Substitutions in a minibinder against glutathione transferase

The target was glutathione transferase from Strongyloidea, possibly a single domain of it.

Target sequence: MQDKLFKEVFLPARDKFFGFMTKFLKESKSGYLVGDSLTFADLYLAETSAEFAKDFPSTYDGFPEVKAHAEKIRSIPALKKWIETRPVTKF

Starting binder sequence: SREMEEFVLAMFLIAKKYGKPFLKAFLEFMRVPLSEEEYERLVELMREVAKELGDKDLYEIFEEAVKEVEAEAN

Every structure here was predicted, and every verdict on binding was computed from those structures rather than measured.

Due to Ile14Phe/Ala25Pro/Tyr59Leu, the predicted interaction was severely undermined, so the starting binder remained the parent sequence. Binder residue 14 exchanged target Met21 for Val34, residue 25 lost target Phe20, and the salt bridge from binder Lys17 to target Glu27 disappeared. Residue 59 made no lasting target contact. Proline cannot donate a backbone hydrogen bond and may have distorted the second helix.

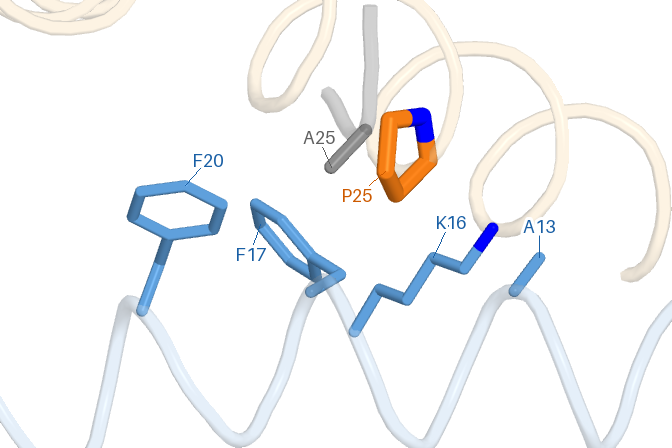
Ala25Pro is shown with the old side chain gray, the new one orange, and target Ala13, Lys16, Phe17 and Phe20 blue. Only one of the repeated predictions is pictured each time, with dashes for its possible hydrogen bonds; only those that persist from model to model count as bonds in the text.

The Lys17His/Tyr18Trp/Pro21Leu variant was predicted to be a far weaker binder than the parent sequence and could not be placed reliably. Binder Lys17 had paired with target Glu27, Tyr18 had lain against target Phe20, Lys23 and Phe24, and Pro21 had touched that same Phe20. Mostly uncharged histidine would weaken the pairing, and the two larger side chains may have crowded the aromatic patch.

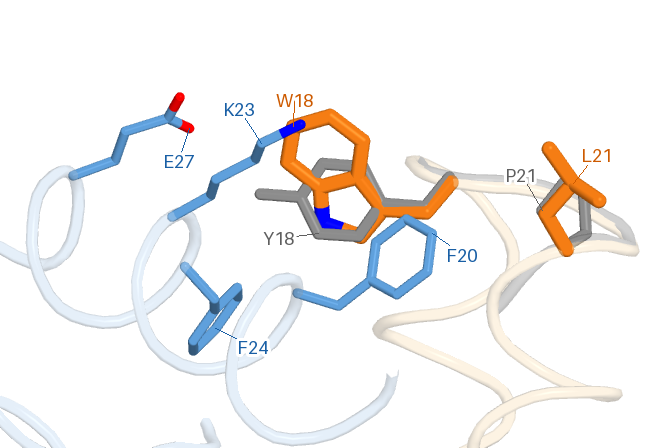
Tyr18Trp and Pro21Leu are shown with target Phe20, Lys23, Phe24 and Glu27.

I'd call Glu6Phe/Met11Val/Phe26Met a predicted loser for binding the target. Binder residue 6 kept target Phe40 but lost Thr39. The short Val11 no longer reached target Phe17, although Met26 still did. Thinner packing around that ring was one plausible cost.

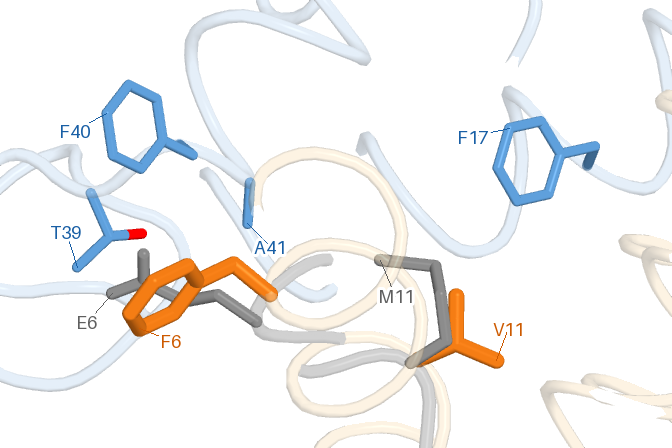
Glu6Phe and Met11Val are shown with target Phe17, Thr39, Phe40 and Ala41.

Given Tyr18Trp/Ala25Leu/Glu28Met, modelled binding dropped sharply, and no dependable complex emerged. The binder's small Ala25 had nestled among target Lys16, Phe17 and Phe20, where leucine may not have fitted. Methionine could not reproduce the salt bridge from binder Glu28 to target Lys16, and tryptophan lacked the hydroxyl through which Tyr18 had probably bonded to the backbone of target Phe24.

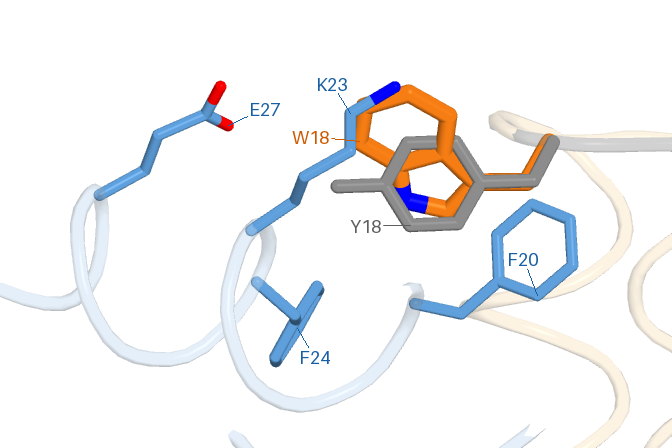
Tyr18Trp is laid onto the parent's pose beside target Phe20, Lys23, Phe24 and Glu27.

With Ser1Met/Arg2Lys/Tyr39Arg, the predicted interaction was essentially undisturbed, and the parent sequence was retained. These positions, at the binder's amino terminus and in its third helix, had no persistent target contact before or after, which likely explained their tolerance.

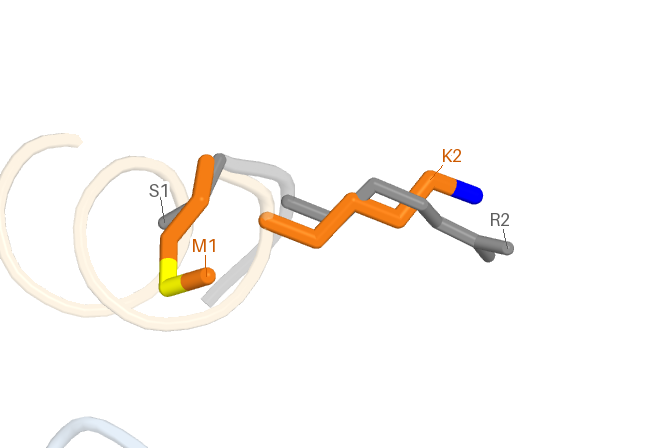
Ser1Met and Arg2Lys are shown with no target residue near enough to draw.

The Met4Gln/Tyr18Ala/Phe22Met variant was computed to be a much weaker binder than the parent sequence. Binder Ala18 lost target Lys23 and the hydrogen bond to Phe24, while Met22 lost target Phe17 and Met21. Gln4 traded packing against target Tyr44 for a hydrogen bond to the Lys90 backbone, and the salt bridge to target Glu27 broke. New polar contacts apparently could not repay these losses.

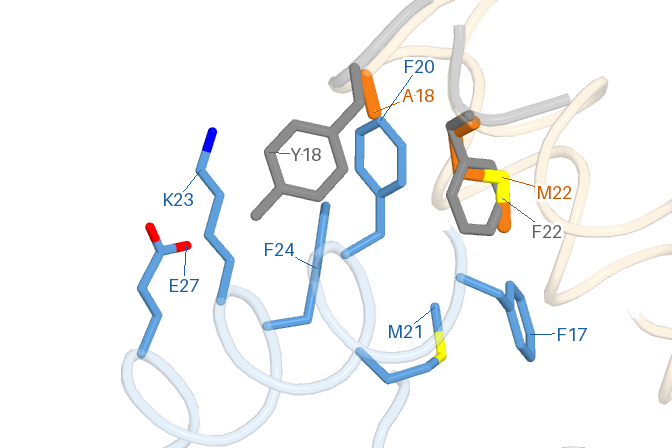
Tyr18Ala and Phe22Met are shown with target Phe17, Phe20, Met21, Lys23 and Phe24.

I'd call Met4Gln/Pro21Trp/Phe26Ile a heavy loser for predicted binding, and its position on the target was uncertain. All three original binder residues had touched target rings: Met4 met Tyr44 and Phe91, Pro21 met Phe20, and Phe26 met Phe17. Added polarity, added bulk or the missing ring could each have contributed.

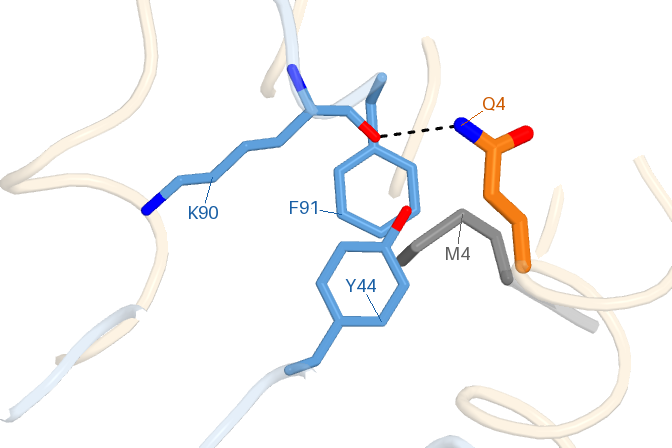
Met4Gln is shown with target Tyr44, Lys90 and Phe91.

Given Ala10Val/Pro33Leu/Glu38Asp, predicted binding rose, and this variant became the parent sequence. Binder Ala10 had only grazed target Val34 and Ala41, whereas valine settled against both and reached target Leu33. The binder's own Leu33 retained target Phe52, and Asp38 rested against target Phe91. Binder Glu6 gained a hydrogen bond to the backbone of target Phe40, although binder Phe29 and Val32 let go of Phe52. Valine may have filled a small hydrophobic hollow, but its effect was not isolated.

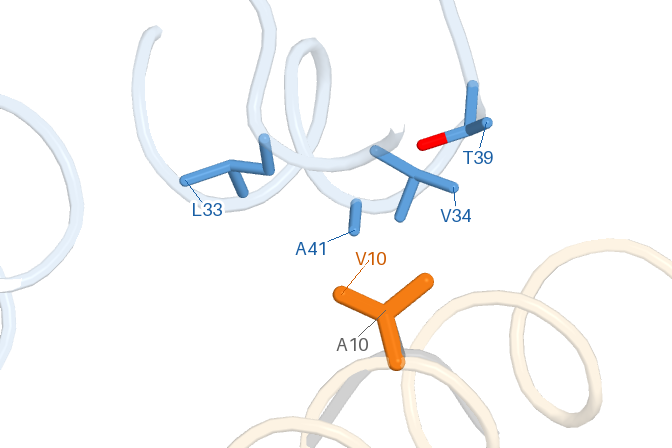
Ala10Val is shown with target Leu33, Val34, Thr39 and Ala41.

Due to Ala25Pro/Glu36Arg/Arg41Gln, the modelled interaction was badly undermined relative to the new parent sequence. Binder Pro25 kept only target Lys16, losing Phe17 and Phe20, and binder Met11 also lost Phe17. Residue 36 remained out of contact and residue 41 stayed against target Phe91, so proline within the helix was again the likeliest cause.

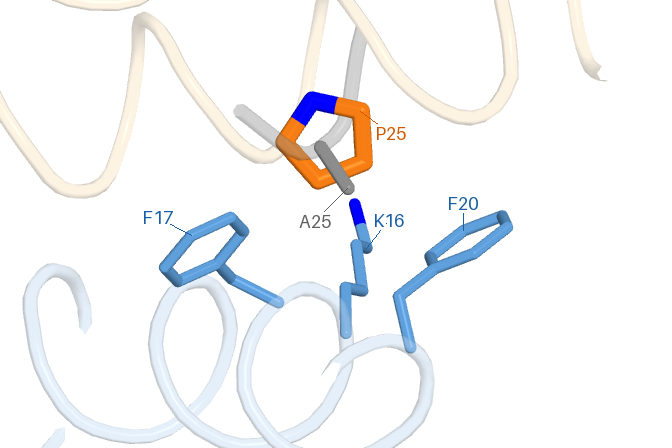
Ala25Pro is shown with target Lys16, Phe17 and Phe20.

The Phe7Tyr/Ile14Tyr/Leu34Met variant was predicted to bind far more weakly than the parent sequence. Binder Tyr7 added target Phe40, and Met34 kept target Phe91. Tyr14 bonded to the backbone of target Leu33 but lost Met21, as phenylalanine had at this position. Binder Leu13, Lys17 and Pro21 also lost packing, suggesting that a ring at 14 unsettled its surroundings.

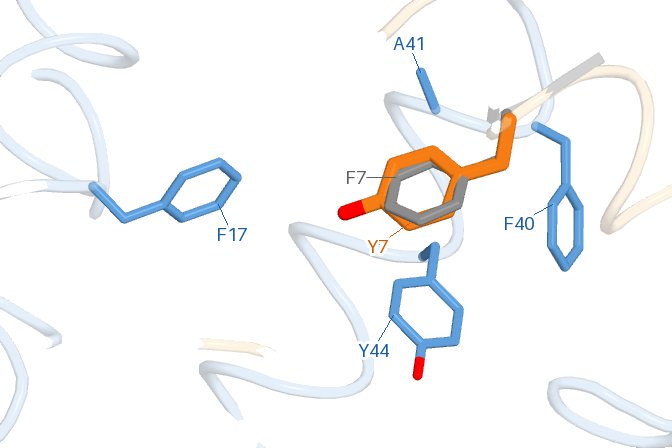
Phe7Tyr is shown with target Phe17, Phe40, Ala41 and Tyr44.

I'd call Glu6Lys/Lys17Ile/Asp38His a predicted loser by a wide margin, with no trustworthy binding arrangement. Lys6 reversed the charge of a binder residue that had contacted target Thr39 and Phe40, Ile17 could not pair with target Glu27, and His38 put a ring where aspartate had met target Phe91. Disrupted polar contacts were a reasonable suspect.

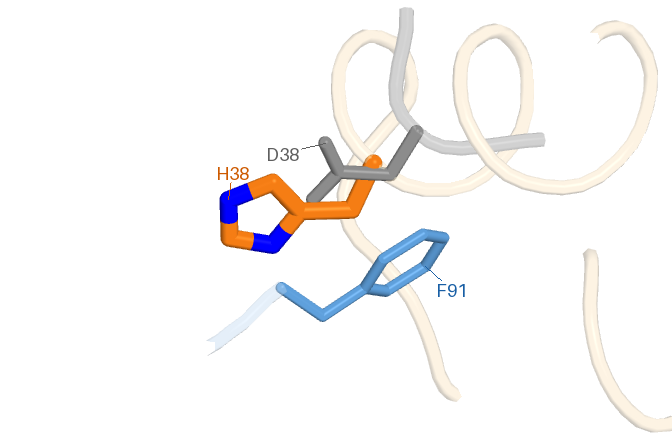
Asp38His is shown with target Phe91.

Given Glu3Ile/Val10Tyr/Glu28Leu, computed binding fell steeply, and the binder's placement was unresolved. Tyrosine was probably too large for the space valine had occupied among target Leu33, Val34 and Ala41. The variant also replaced the binder glutamates that had leaned on target Phe40 and paired with target Lys16.

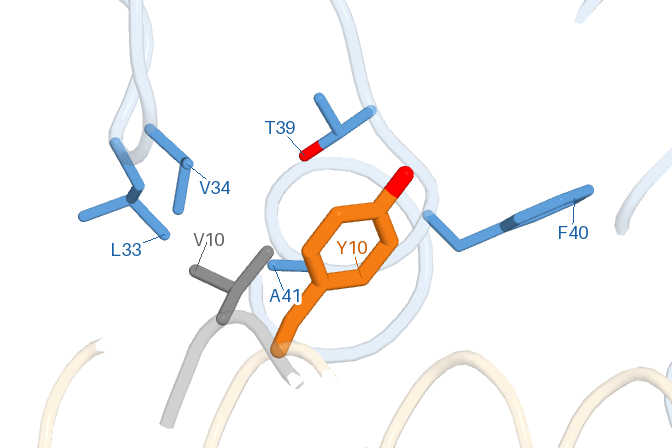
Val10Tyr is shown with target Leu33, Val34, Thr39, Phe40 and Ala41.

Due to Phe26Tyr/Phe29Tyr/Leu34Phe, the predicted interaction was undermined. Both new tyrosines preserved their predecessors' contacts, including target Phe17, and Phe34 added target Lys90 to Phe91. Farther away, binder Met4, Leu13 and Lys17 lost target Phe40, Val34 and Phe24, respectively. Contacts at the substituted positions did not explain the decline.

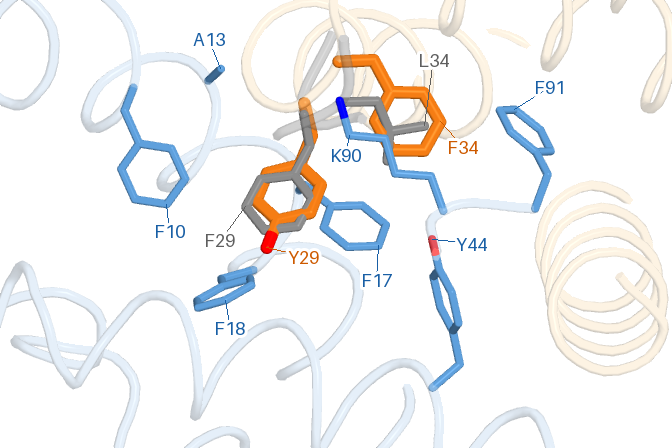
Phe29Tyr and Leu34Phe are shown with target Phe10, Phe17, Phe18, Tyr44, Lys90 and Phe91.

The Glu3Trp/Tyr18Leu/Phe29Leu variant was modelled as a far weaker binder than the parent sequence, without a convincing fit to the target. Binder Phe29 had spanned target Phe10, Arg14, Phe17 and Phe18, and Tyr18 had covered target Phe20, Lys23 and Phe24. Leucine, though hydrophobic, perhaps could not replace those broad, flat rings. Trp3 also added bulk where glutamate had met target Phe40.

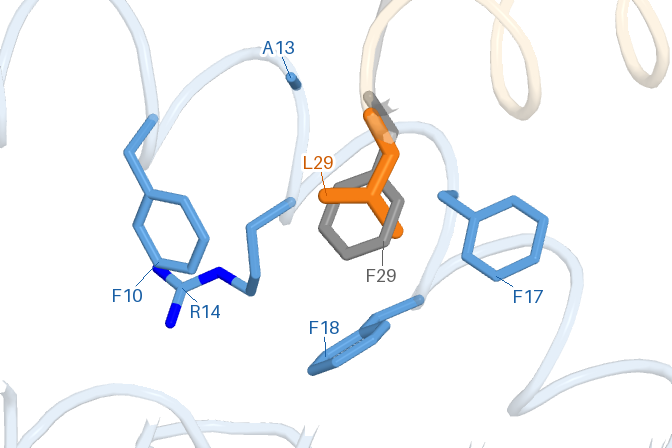
Phe29Leu is shown with target Phe10, Ala13, Arg14, Phe17 and Phe18.

I'd call Tyr18Val/Val32Phe/Leu42Ala a severe loser for expected binding, and its contacts could not be assigned reliably. The binder again gave up its ring at 18, while residue 32 grew beside target Phe10 and residue 42 shrank beside target Phe91. Gaps and crowding were both possible.

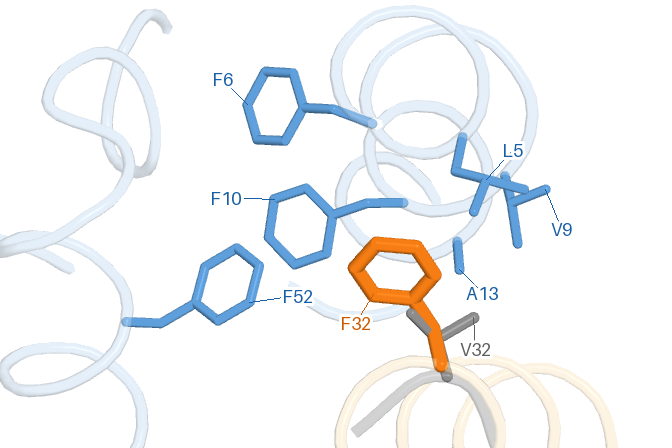
Val32Phe is shown with target Leu5, Phe6, Val9, Phe10 and Phe52.

Given Ala25Leu/Phe26Asp/Val32Met, predicted binding dropped greatly, leaving no well-defined complex. Binder residues 25 and 26 had both touched target Phe17, and Val32 had touched target Phe10. Burying charged aspartate against a nonpolar ring would be costly, and leucine at 25 may again have lacked room.

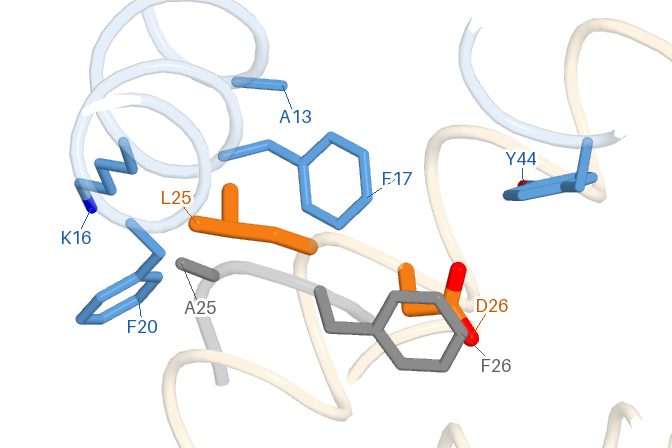
Ala25Leu and Phe26Asp are shown with target Ala13, Lys16, Phe17, Phe20 and Tyr44.

Due to Leu13Phe/Phe29Tyr/Leu34Val, the predicted interaction was reinforced, and this variant became the parent sequence. Binder Phe13 kept target Val34 and added Phe24, while binder Phe7 gained target Leu45. Tyr29 retained the three target rings but lost Arg14, and binder Val34 left target Phe91 to brush Tyr44. Because Phe29Tyr had also appeared in a variant predicted to bind less well, the ring at 13 or the smaller residue at 34 seemed the likelier benefit, though neither was tested alone.

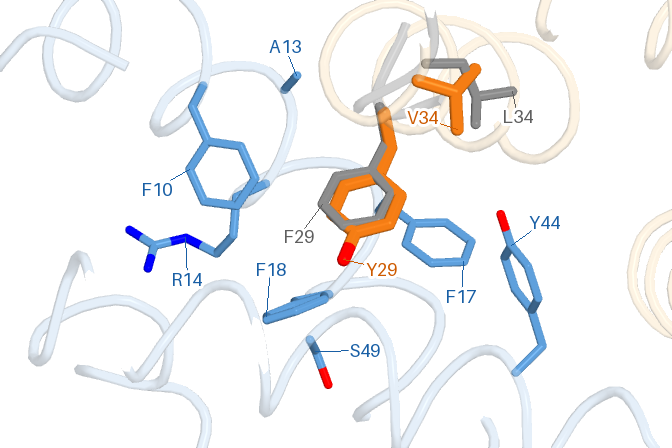
Phe29Tyr and Leu34Val are shown with target Phe10, Arg14, Phe17, Phe18 and Tyr44.

The Val10Ile/Glu28Tyr/Leu42Phe variant was predicted to be a much weaker binder than this parent sequence. Binder Ile10 exchanged target Leu33 for Thr39, while binder Glu6 lost that threonine and its hydrogen bond to target Phe40, suggesting that even one extra carbon crowded the site. Tyr28 touched target Ala13 in place of the salt bridge to Lys16, another possible cost. Phe42 stayed against target Phe91.

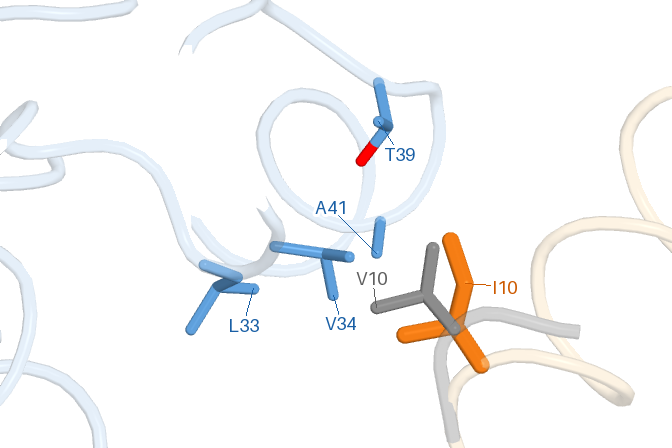
Val10Ile is shown with target Leu33, Val34, Thr39 and Ala41.

The best design therefore carried Ala10Val/Leu13Phe/Phe29Tyr/Pro33Leu/Leu34Val/Glu38Asp. It was predicted to bind far better than the starting binder, through a confidently modelled interface.

Final binder sequence: SREMEEFVLVMFFIAKKYGKPFLKAFLEYMRVLVSEEDYERLVELMREVAKELGDKDLYEIFEEAVKEVEAEAN

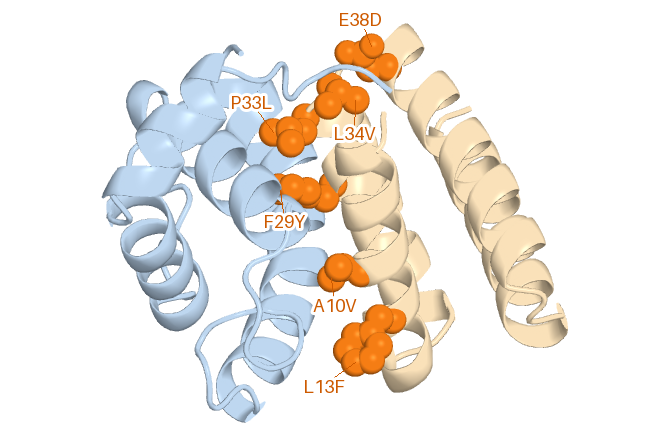
The final complex is shown with the target pale blue, the binder pale orange, and side chains differing from the start as orange spheres.

The predictions favored a binder whose first two helices covered the target's aromatic surface with closely fitted hydrophobic side chains, although preferences at single positions were inferred from grouped substitutions. Rings suited binder positions 18, 22, 26 and 29, facing target Phe10, Phe17, Phe18, Phe20 and Phe24. Phenylalanine also suited position 7, against target Tyr44 and Leu45, and position 13, against target Phe24 and Val34. Between the rings, size appeared to matter, with valine favored at 10, methionine at 11, isoleucine at 14, proline at 21 and alanine at 25. Binder Met4 and Leu42 covered target Phe91, while binder Glu6, Lys17 and Glu28 supplied polar links to the target's Phe40 backbone, Glu27 and Lys16, respectively.

The predictions disfavored variants that replaced binder Tyr18 or Phe26, put proline or leucine at 25, put a ring at 14, went beyond valine's size at 10, or gave up either salt bridge.